# Antibody substitutions against a molybdopterin synthase sulfur carrier subunit

The antibody Fv studied here covers a patch of strands and loops on a bacterial molybdopterin synthase sulfur carrier subunit, where hydrophobic side chains lie among charged groups and exposed backbone. All structures and binding outcomes below are computed, not measured.

Target sequence: MKVNVLAFGIAKEIVGGSTVEVELTSDATVGELRAELEEQYPRLAQLASFMIAVNNEYAVADNALQQRDEIAIIPPVSGG

Starting Fv: VH: EVKLHQSGAELVNPGASVKISCKAPGYDVSLFLLEWVKQRPGHGLEWIGEIFALNGYLNYNEKFKDKATFTADTSSNTAYMQLSSLTSDDSAVYYCAKAGSGYWGQGTTVTVSS VL: DIELTQSPSSMYASLGERVTITCKASQDINKYLNWFQQKPGKSPKTLIYHNDKLVDGVPSRFSGSGSGQDYSLIISSLEFEDMGIYYCLQRFSDQHTFGGGTKLELK

Co-folded model of the target and the binder:
Amino acid sequence: MKVNVLAFGIAKEIVGGSTVEVELTSDATVGELRAELEEQYPRLAQLASFMIAVNNEYAVADNALQQRDEIAIIPPVSGG
Amino acid sequence: EVKLHQSGAELVNPGASVKISCKAPGYDVSLFLLEWVKQRPGHGLEWIGEIFALNGYLNYNEKFKDKATFTADTSSNTAYMQLSSLTSDDSAVYYCAKAGSGYWGQGTTVTVSS
Amino acid sequence: DIELTQSPSSMYASLGERVTITCKASQDINKYLNWFQQKPGKSPKTLIYHNDKLVDGVPSRFSGSGSGQDYSLIISSLEFEDMGIYYCLQRFSDQHTFGGGTKLELK
């Protein structure tokens, strides 16, 4: 399963664009997406408290990702 | 279903500040991305910015960086937008909205006396 | 900022007519586009999010389509209650922008 993840604020600079495509298993969770993003982009792991928003809402690690979901990386502080 | 309730109309003097509240009864206002929007009479919609209070995310339209300040109070489950240094151009209806497929507040009319 | 140009700026249509409203972005926005309806004297209402995802409770006669820079809102069969102003919004850039609106009036 390929998902597009929208990157807000400083996350855009870290991933190198407004979106990043991530390959996941067909039954992946938010936690698995977070782990994959941190592996590919170690600077994301350095952002204490960045979040994965699913359909513009907070999502816990065990939440399953669906094909129709809008997914975003929400940094803890917007670049000023 | 998220319903947003905003504070009432404000009549204010030029140079003053106003603070508009937005409540989400039945939902934690910190757990979703909240938008703020301006609509002047006879004009379209203008995006002011957004807040994701859970982790402190703030994002302002560059035009409003020196005009608007977003906060949230978790103890009262209320989000706020403060508008500062008011001029006649700030006379408008202001909305809060839950991002994406969410609902809009009923709007708060701000009138800056001339 | 990403500019959204809505067309037409206003239009008349008859009951039962298929209505198409367009939103053209100044760059590729990868389907990060929402549609809103505002009836006179009311708050805006979200109709469509993420290009083609119908919000729960919105009538199925509404649909969205598009990709790249070119997006459309379609009303398959116009009803009297559909009169108002329609706005698009892009959320691809973290500097989100609205289109100028399309006023839809009964012929």

Numbering is sequential along each chain, not by an antibody scheme. Each design is built on, and compared with, the running best.

## Design 1: heavy-chain N55Y

Q: Heavy-chain N55, in CDR-H2, hydrogen-bonds to the backbone of target S49, I74 and P75 and rests against M51. What does tyrosine do here?

A: Predicted binding is much weaker, and no reliable pose emerges. The bulky ring probably cannot reproduce the small amide's hydrogen bonds.

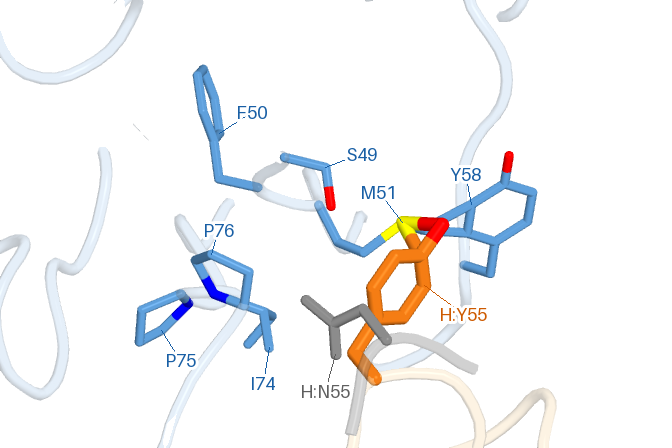
Heavy-chain N55Y near target S49, M51, I74 and P75, with the old side chain gray, the new one orange and target residues blue. Dashes in these pictures mark polar contacts in a single prediction; the description keeps to bonds found in a majority of the models.

## Design 2: heavy-chain L31F

Q: Heavy-chain L31, in CDR-H1, lies against target Y58, and their backbones hydrogen-bond. How does phenylalanine compare?

A: The calculation strongly disfavors it and cannot place the antibody with confidence. A rigid ring may crowd the backbone pairing.

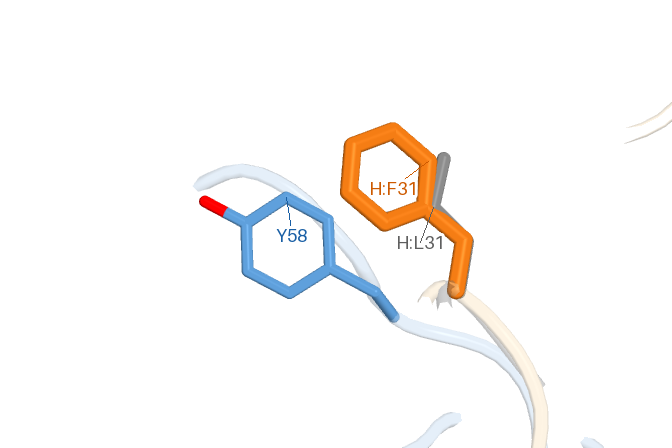
Heavy-chain L31F overlaid on the earlier pose, beside target Y58.

## Design 3: heavy-chain L58P

Q: Heavy-chain L58, in CDR-H2, has no persistent target contact. What happens with proline?

A: This is a far poorer predicted binder, with an uncertain pose. Leucine may help shape the loop that presents neighboring interface residues.

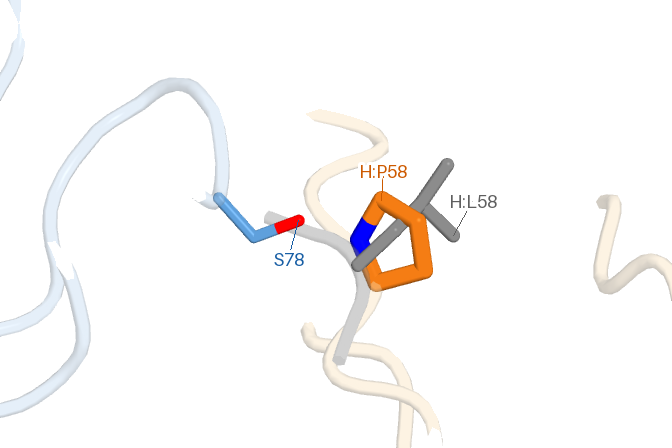
Heavy-chain L58P overlaid on the earlier pose, near target S78.

## Design 4: heavy-chain L33M and Y57F

Q: Heavy-chain L33 (CDR-H1) touches target N56 and pairs with its backbone, while heavy-chain Y57 (CDR-H2) covers target F8, I74 and P75. How do methionine and phenylalanine fare together?

A: The pair is predicted to be highly damaging, leaving no dependable pose. Methionine's flexibility or the missing hydroxyl could be responsible, but their effects cannot be separated.

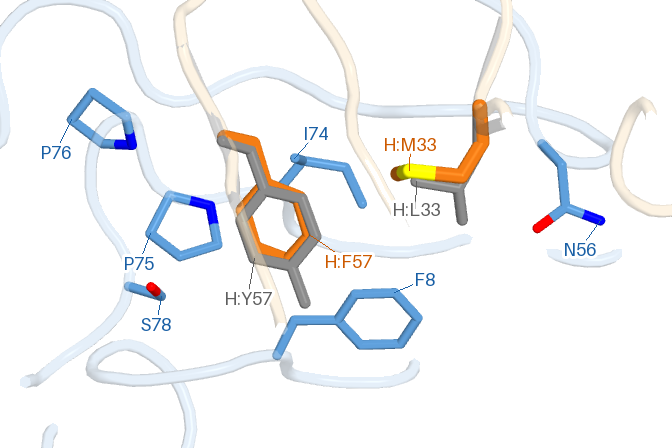
Heavy-chain L33M and Y57F overlaid on the earlier pose, with target F8, N56, I74 and P75.

## Design 5: light-chain F92S

Q: Light-chain F92, in CDR-L3, sits against target S18 and T19. What follows from substituting serine?

A: Predicted binding is greatly reduced, and the docking is unresolved. Serine is probably too small to cover this surface.

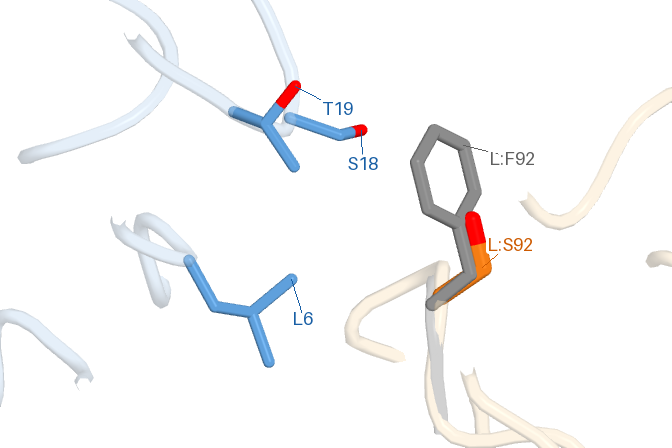
Light-chain F92S overlaid on the earlier pose, with target L6, S18 and T19.

## Design 6: heavy-chain L31I and L58V

Q: Heavy-chain L31 meets target Y58, whereas heavy-chain L58 makes no lasting contact. What if both become beta-branched?

A: The result is a much poorer predicted binder without a trustworthy pose. Branching near the backbone could disturb either loop, and this design alone cannot say which.

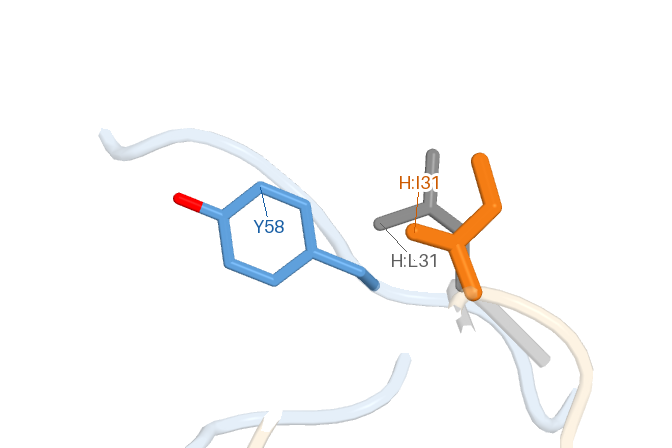
Heavy-chain L31I overlaid on the earlier pose, beside target Y58.

## Design 7: heavy-chain G56Y

Q: Heavy-chain G56, in CDR-H2, does not regularly touch the target. What is the effect of tyrosine?

A: It is heavily disfavored by the calculation, which settles on no clear pose. The loop may need glycine's backbone freedom or lack room for a ring.

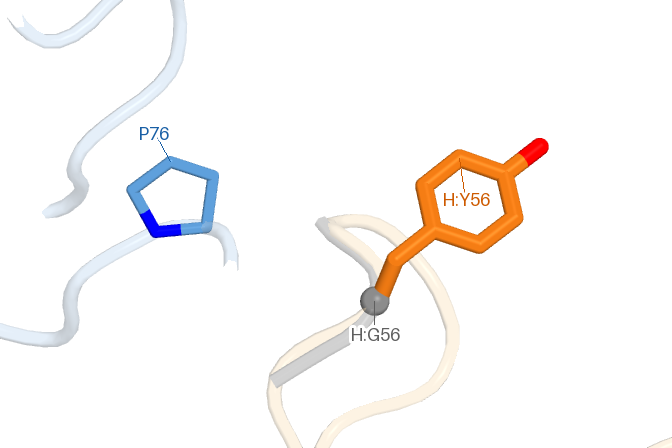
Heavy-chain G56Y overlaid on the earlier pose, near target P76.

## Design 8: heavy-chain A99G and light-chain K31G

Q: Heavy-chain A99 (CDR-H3) rests on target N56, and light-chain K31 (CDR-L1) has no consistent contact. What happens when both become glycine?

A: Predicted binding is improved, and both substitutions enter the running best. Heavy-chain G99 only grazes target N56, and light-chain G31 stays clear. Light-chain D94 gains contact with target F8, while light-chain H50 and K53 lose hydrogen bonds to target E70 and R68, respectively. The loops may settle differently, but the contacts do not explain the gain, and neither substitution can be credited alone.

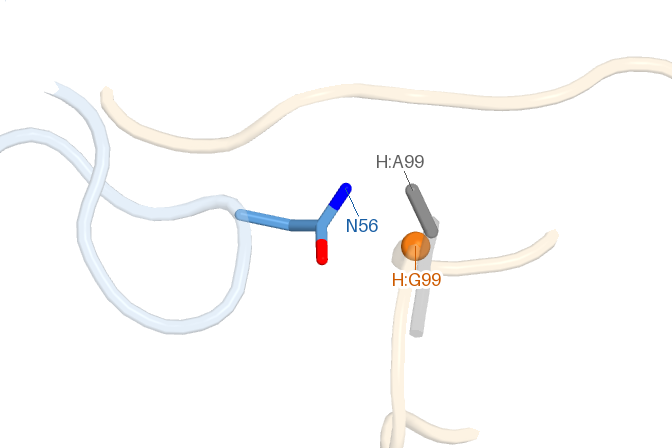
Heavy-chain A99G beside target N56.

## Design 9: heavy-chain Y57R

Q: Heavy-chain Y57 lies across target F8, I74 and P75. How does arginine perform?

A: Predicted binding is far weaker, with no convincing pose. A flexible, charged side chain probably suits this hydrophobic patch less well than a ring.

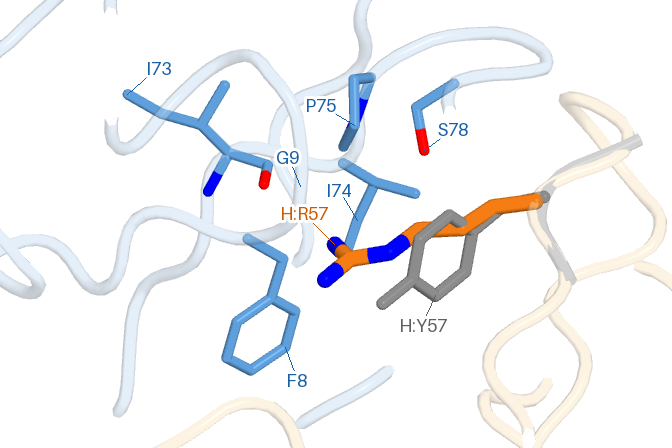
Heavy-chain Y57R overlaid on the earlier pose, with target F8, I74 and P75.

## Design 10: light-chain F92Y and Q95P

Q: In CDR-L3, light-chain F92 contacts target S18 and T19, while light-chain Q95 has no stable partner. What do tyrosine and proline bring?

A: Together they make a poorer predicted binder. Tyrosine keeps the same contacts, and proline adds none. Heavy-chain L33 and E50 now reach target F8, but light-chain D94 loses its F8 contact, its hydrogen bond to the target G9 backbone and its salt bridge with target K12. Either substitution might have shifted the loop.

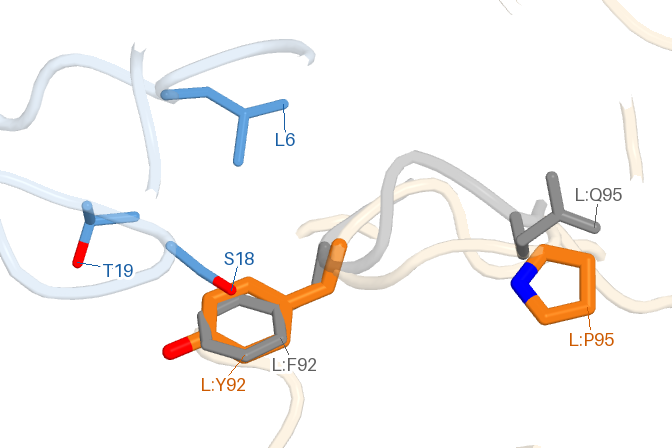
Light-chain F92Y and Q95P, with target L6, S18 and T19.

## Design 11: light-chain K53N

Q: Light-chain K53, in CDR-L2, lies against target R68. What changes with asparagine?

A: The substitution is predicted to be advantageous and joins the running best. Asparagine only brushes target R68, so the benefit may come from removing a positive charge beside another.

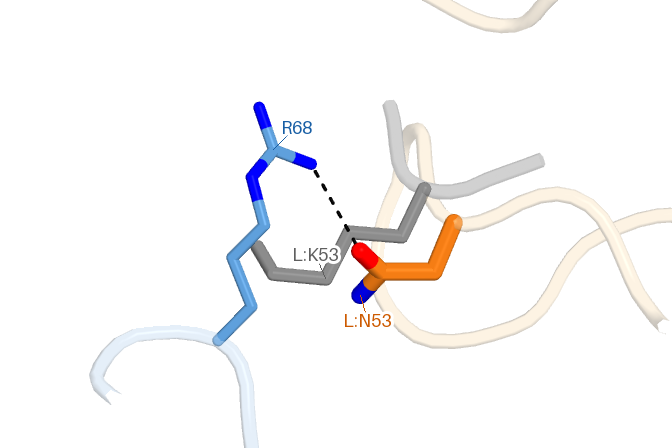
Light-chain K53N beside target R68.

## Design 12: heavy-chain L31I

Q: Heavy-chain L31 has side-chain and backbone contacts with target Y58. What does isoleucine do by itself?

A: Predicted binding is essentially unchanged, so the running best keeps leucine. Isoleucine preserves the backbone bond and leans on target E57, against which heavy-chain F52 and K98 no longer pack. This casts suspicion on heavy-chain L58V in design 6, although the background has since changed.

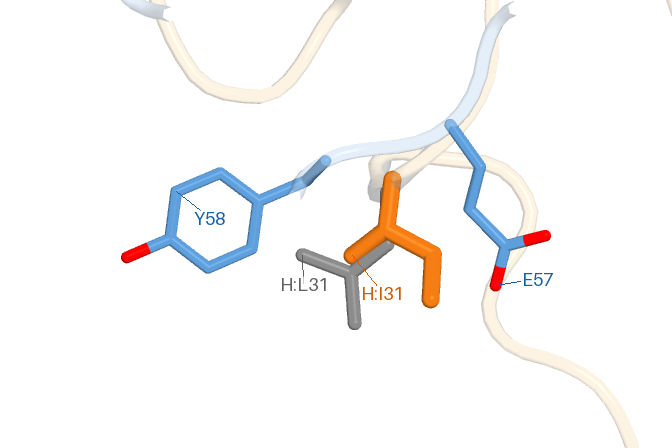
Heavy-chain L31I with target E57 and Y58.

## Design 13: heavy-chain N55L

Q: Heavy-chain N55 bonds to the target backbone at S49, I74 and P75. How does similarly sized leucine compare?

A: Predicted binding is reduced. Leucine touches target M51 and I74 but cannot form those hydrogen bonds. Heavy-chain L54 also loses target M51, and light-chain Y32 loses target E70. Hydrophobic contact seems an inadequate replacement for the amide.

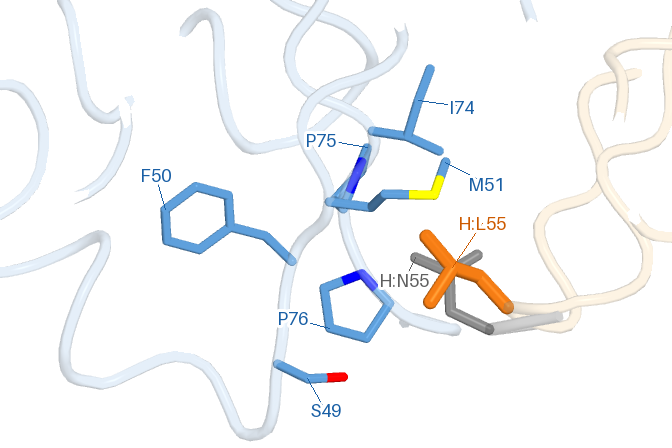
Heavy-chain N55L among target S49, M51, I74 and P75.

## Design 14: light-chain R91L

Q: Light-chain R91, in CDR-L3, forms a salt bridge with target E70. What is the outcome with leucine?

A: The calculation strongly disfavors the change. Leucine scarcely reaches target L6 and E70, probably leaving the acid without its charge partner.

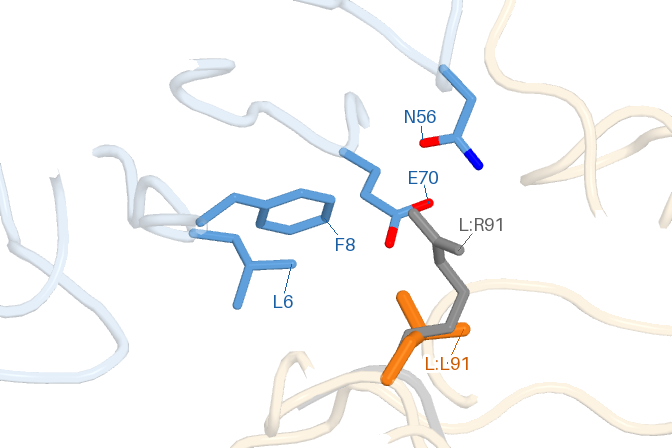
Light-chain R91L with target L6, F8, N56 and E70.

## Design 15: light-chain H96G

Q: Light-chain H96, in CDR-L3, makes glancing contact with target F8. What does glycine change?

A: Predicted binding is weaker. Glycine has no lasting contact, and the salt bridge from light-chain R91 to target E70 disappears. Histidine may help hold that arginine in place.

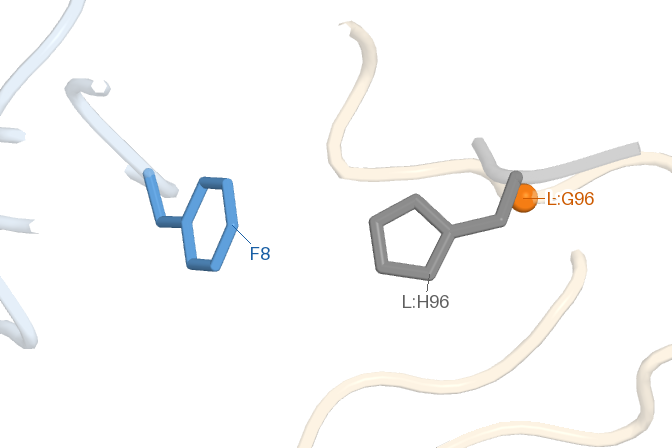
Light-chain H96G near target F8.

## Design 16: light-chain Y49L

Q: Light-chain Y49, a framework residue, just brushes target N55. How does leucine fare?

A: It is predicted to be tolerated, with no clear gain, so tyrosine stays. The faint contact disappears, suggesting that it contributes little in this design.

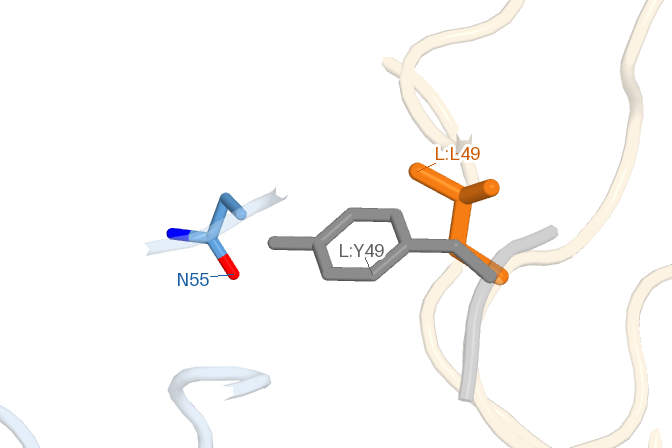
Light-chain Y49L near target N55.

## Design 17: heavy-chain Y57N

Q: Heavy-chain Y57 spans target F8, I74 and P75. What does asparagine offer?

A: It gives a far poorer predicted binder. Asparagine touches target I74 and hydrogen-bonds to the P75 backbone but misses F8, and heavy-chain F52 loses target E57. The new bond apparently cannot make up for the ring's coverage.

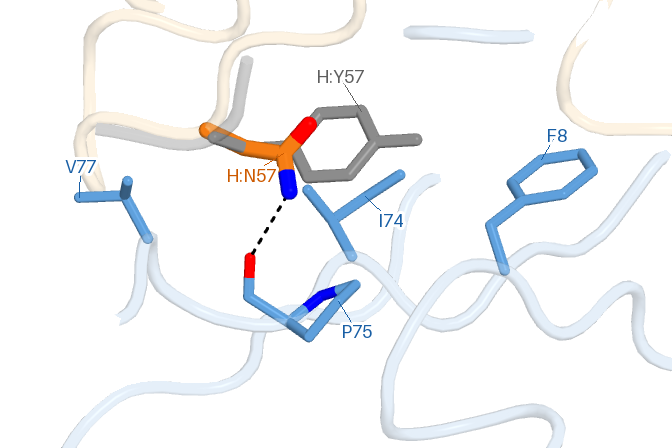
Heavy-chain Y57N with target F8, I74, P75 and V77.

## Design 18: light-chain N51L

Q: Light-chain N51, in CDR-L2, has no persistent target contact. What results from leucine?

A: Predicted binding is stronger, and this becomes the running best. Leucine itself stays off the target, but light-chain Y49 now rests on target N55, and light-chain H50 hydrogen-bonds to the backbone of target R68 and D69. The effect is probably indirect, through repositioning of the loop.

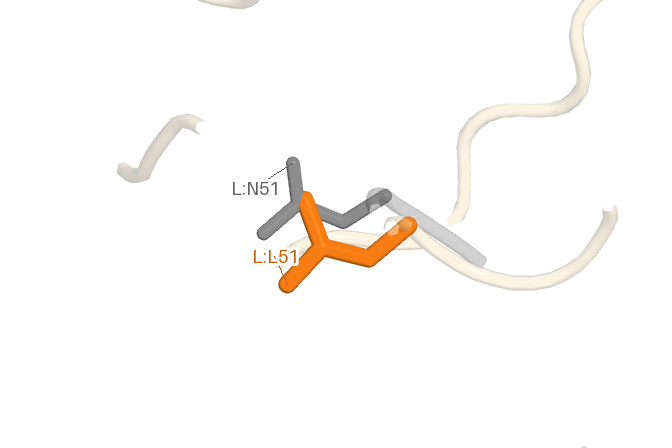
Light-chain N51L, with no target residue close enough to be drawn.

## The resulting Fv

The best design overall carries heavy-chain A99G and light-chain K31G, N51L and K53N. It is a far better predicted binder than the start, with a confidently modelled interface.

Final Fv: VH: EVKLHQSGAELVNPGASVKISCKAPGYDVSLFLLEWVKQRPGHGLEWIGEIFALNGYLNYNEKFKDKATFTADTSSNTAYMQLSSLTSDDSAVYYCAKGGSGYWGQGTTVTVSS VL: DIELTQSPSSMYASLGERVTITCKASQDINGYLNWFQQKPGKSPKTLIYHLDNLVDGVPSRFSGSGSGQDYSLIISSLEFEDMGIYYCLQRFSDQHTFGGGTKLELK

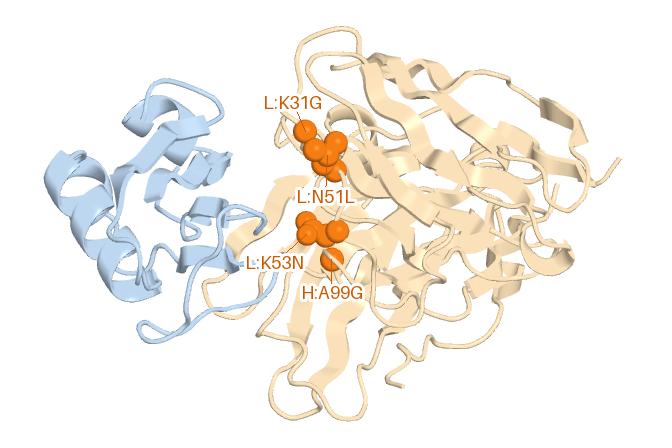
The final complex, with the target pale blue, the binder pale orange and side chains that differ from the start as orange spheres.

## What this target wants

On the heavy chain, the predictions favor tyrosine at 57 over target F8, I74 and P75, and asparagine at 55 to bond with exposed target backbone. Leucine or isoleucine suits 31, beside target Y58. Heavy-chain F52 and L54 cover target M51, and heavy-chain K98 pairs with target E57, though these positions are untested.

On the light chain, they favor arginine at 91 opposite target E70, histidine at 96 and phenylalanine at 92 against target S18 and T19, with light-chain D94 kept within reach of target K12. Leucine is preferred at 51 and neutral asparagine at 53. In the final model, light-chain N53 hydrogen-bonds to target R68, and light-chain D52 forms a salt bridge with it.

The predictions argue against rings at heavy-chain 31, 55 and 56, proline at heavy-chain 58, arginine or asparagine at heavy-chain 57, and loss of the light-chain R91 charge. Loop residues with little target contact also deserve care, since changing them moves predicted binding in both directions.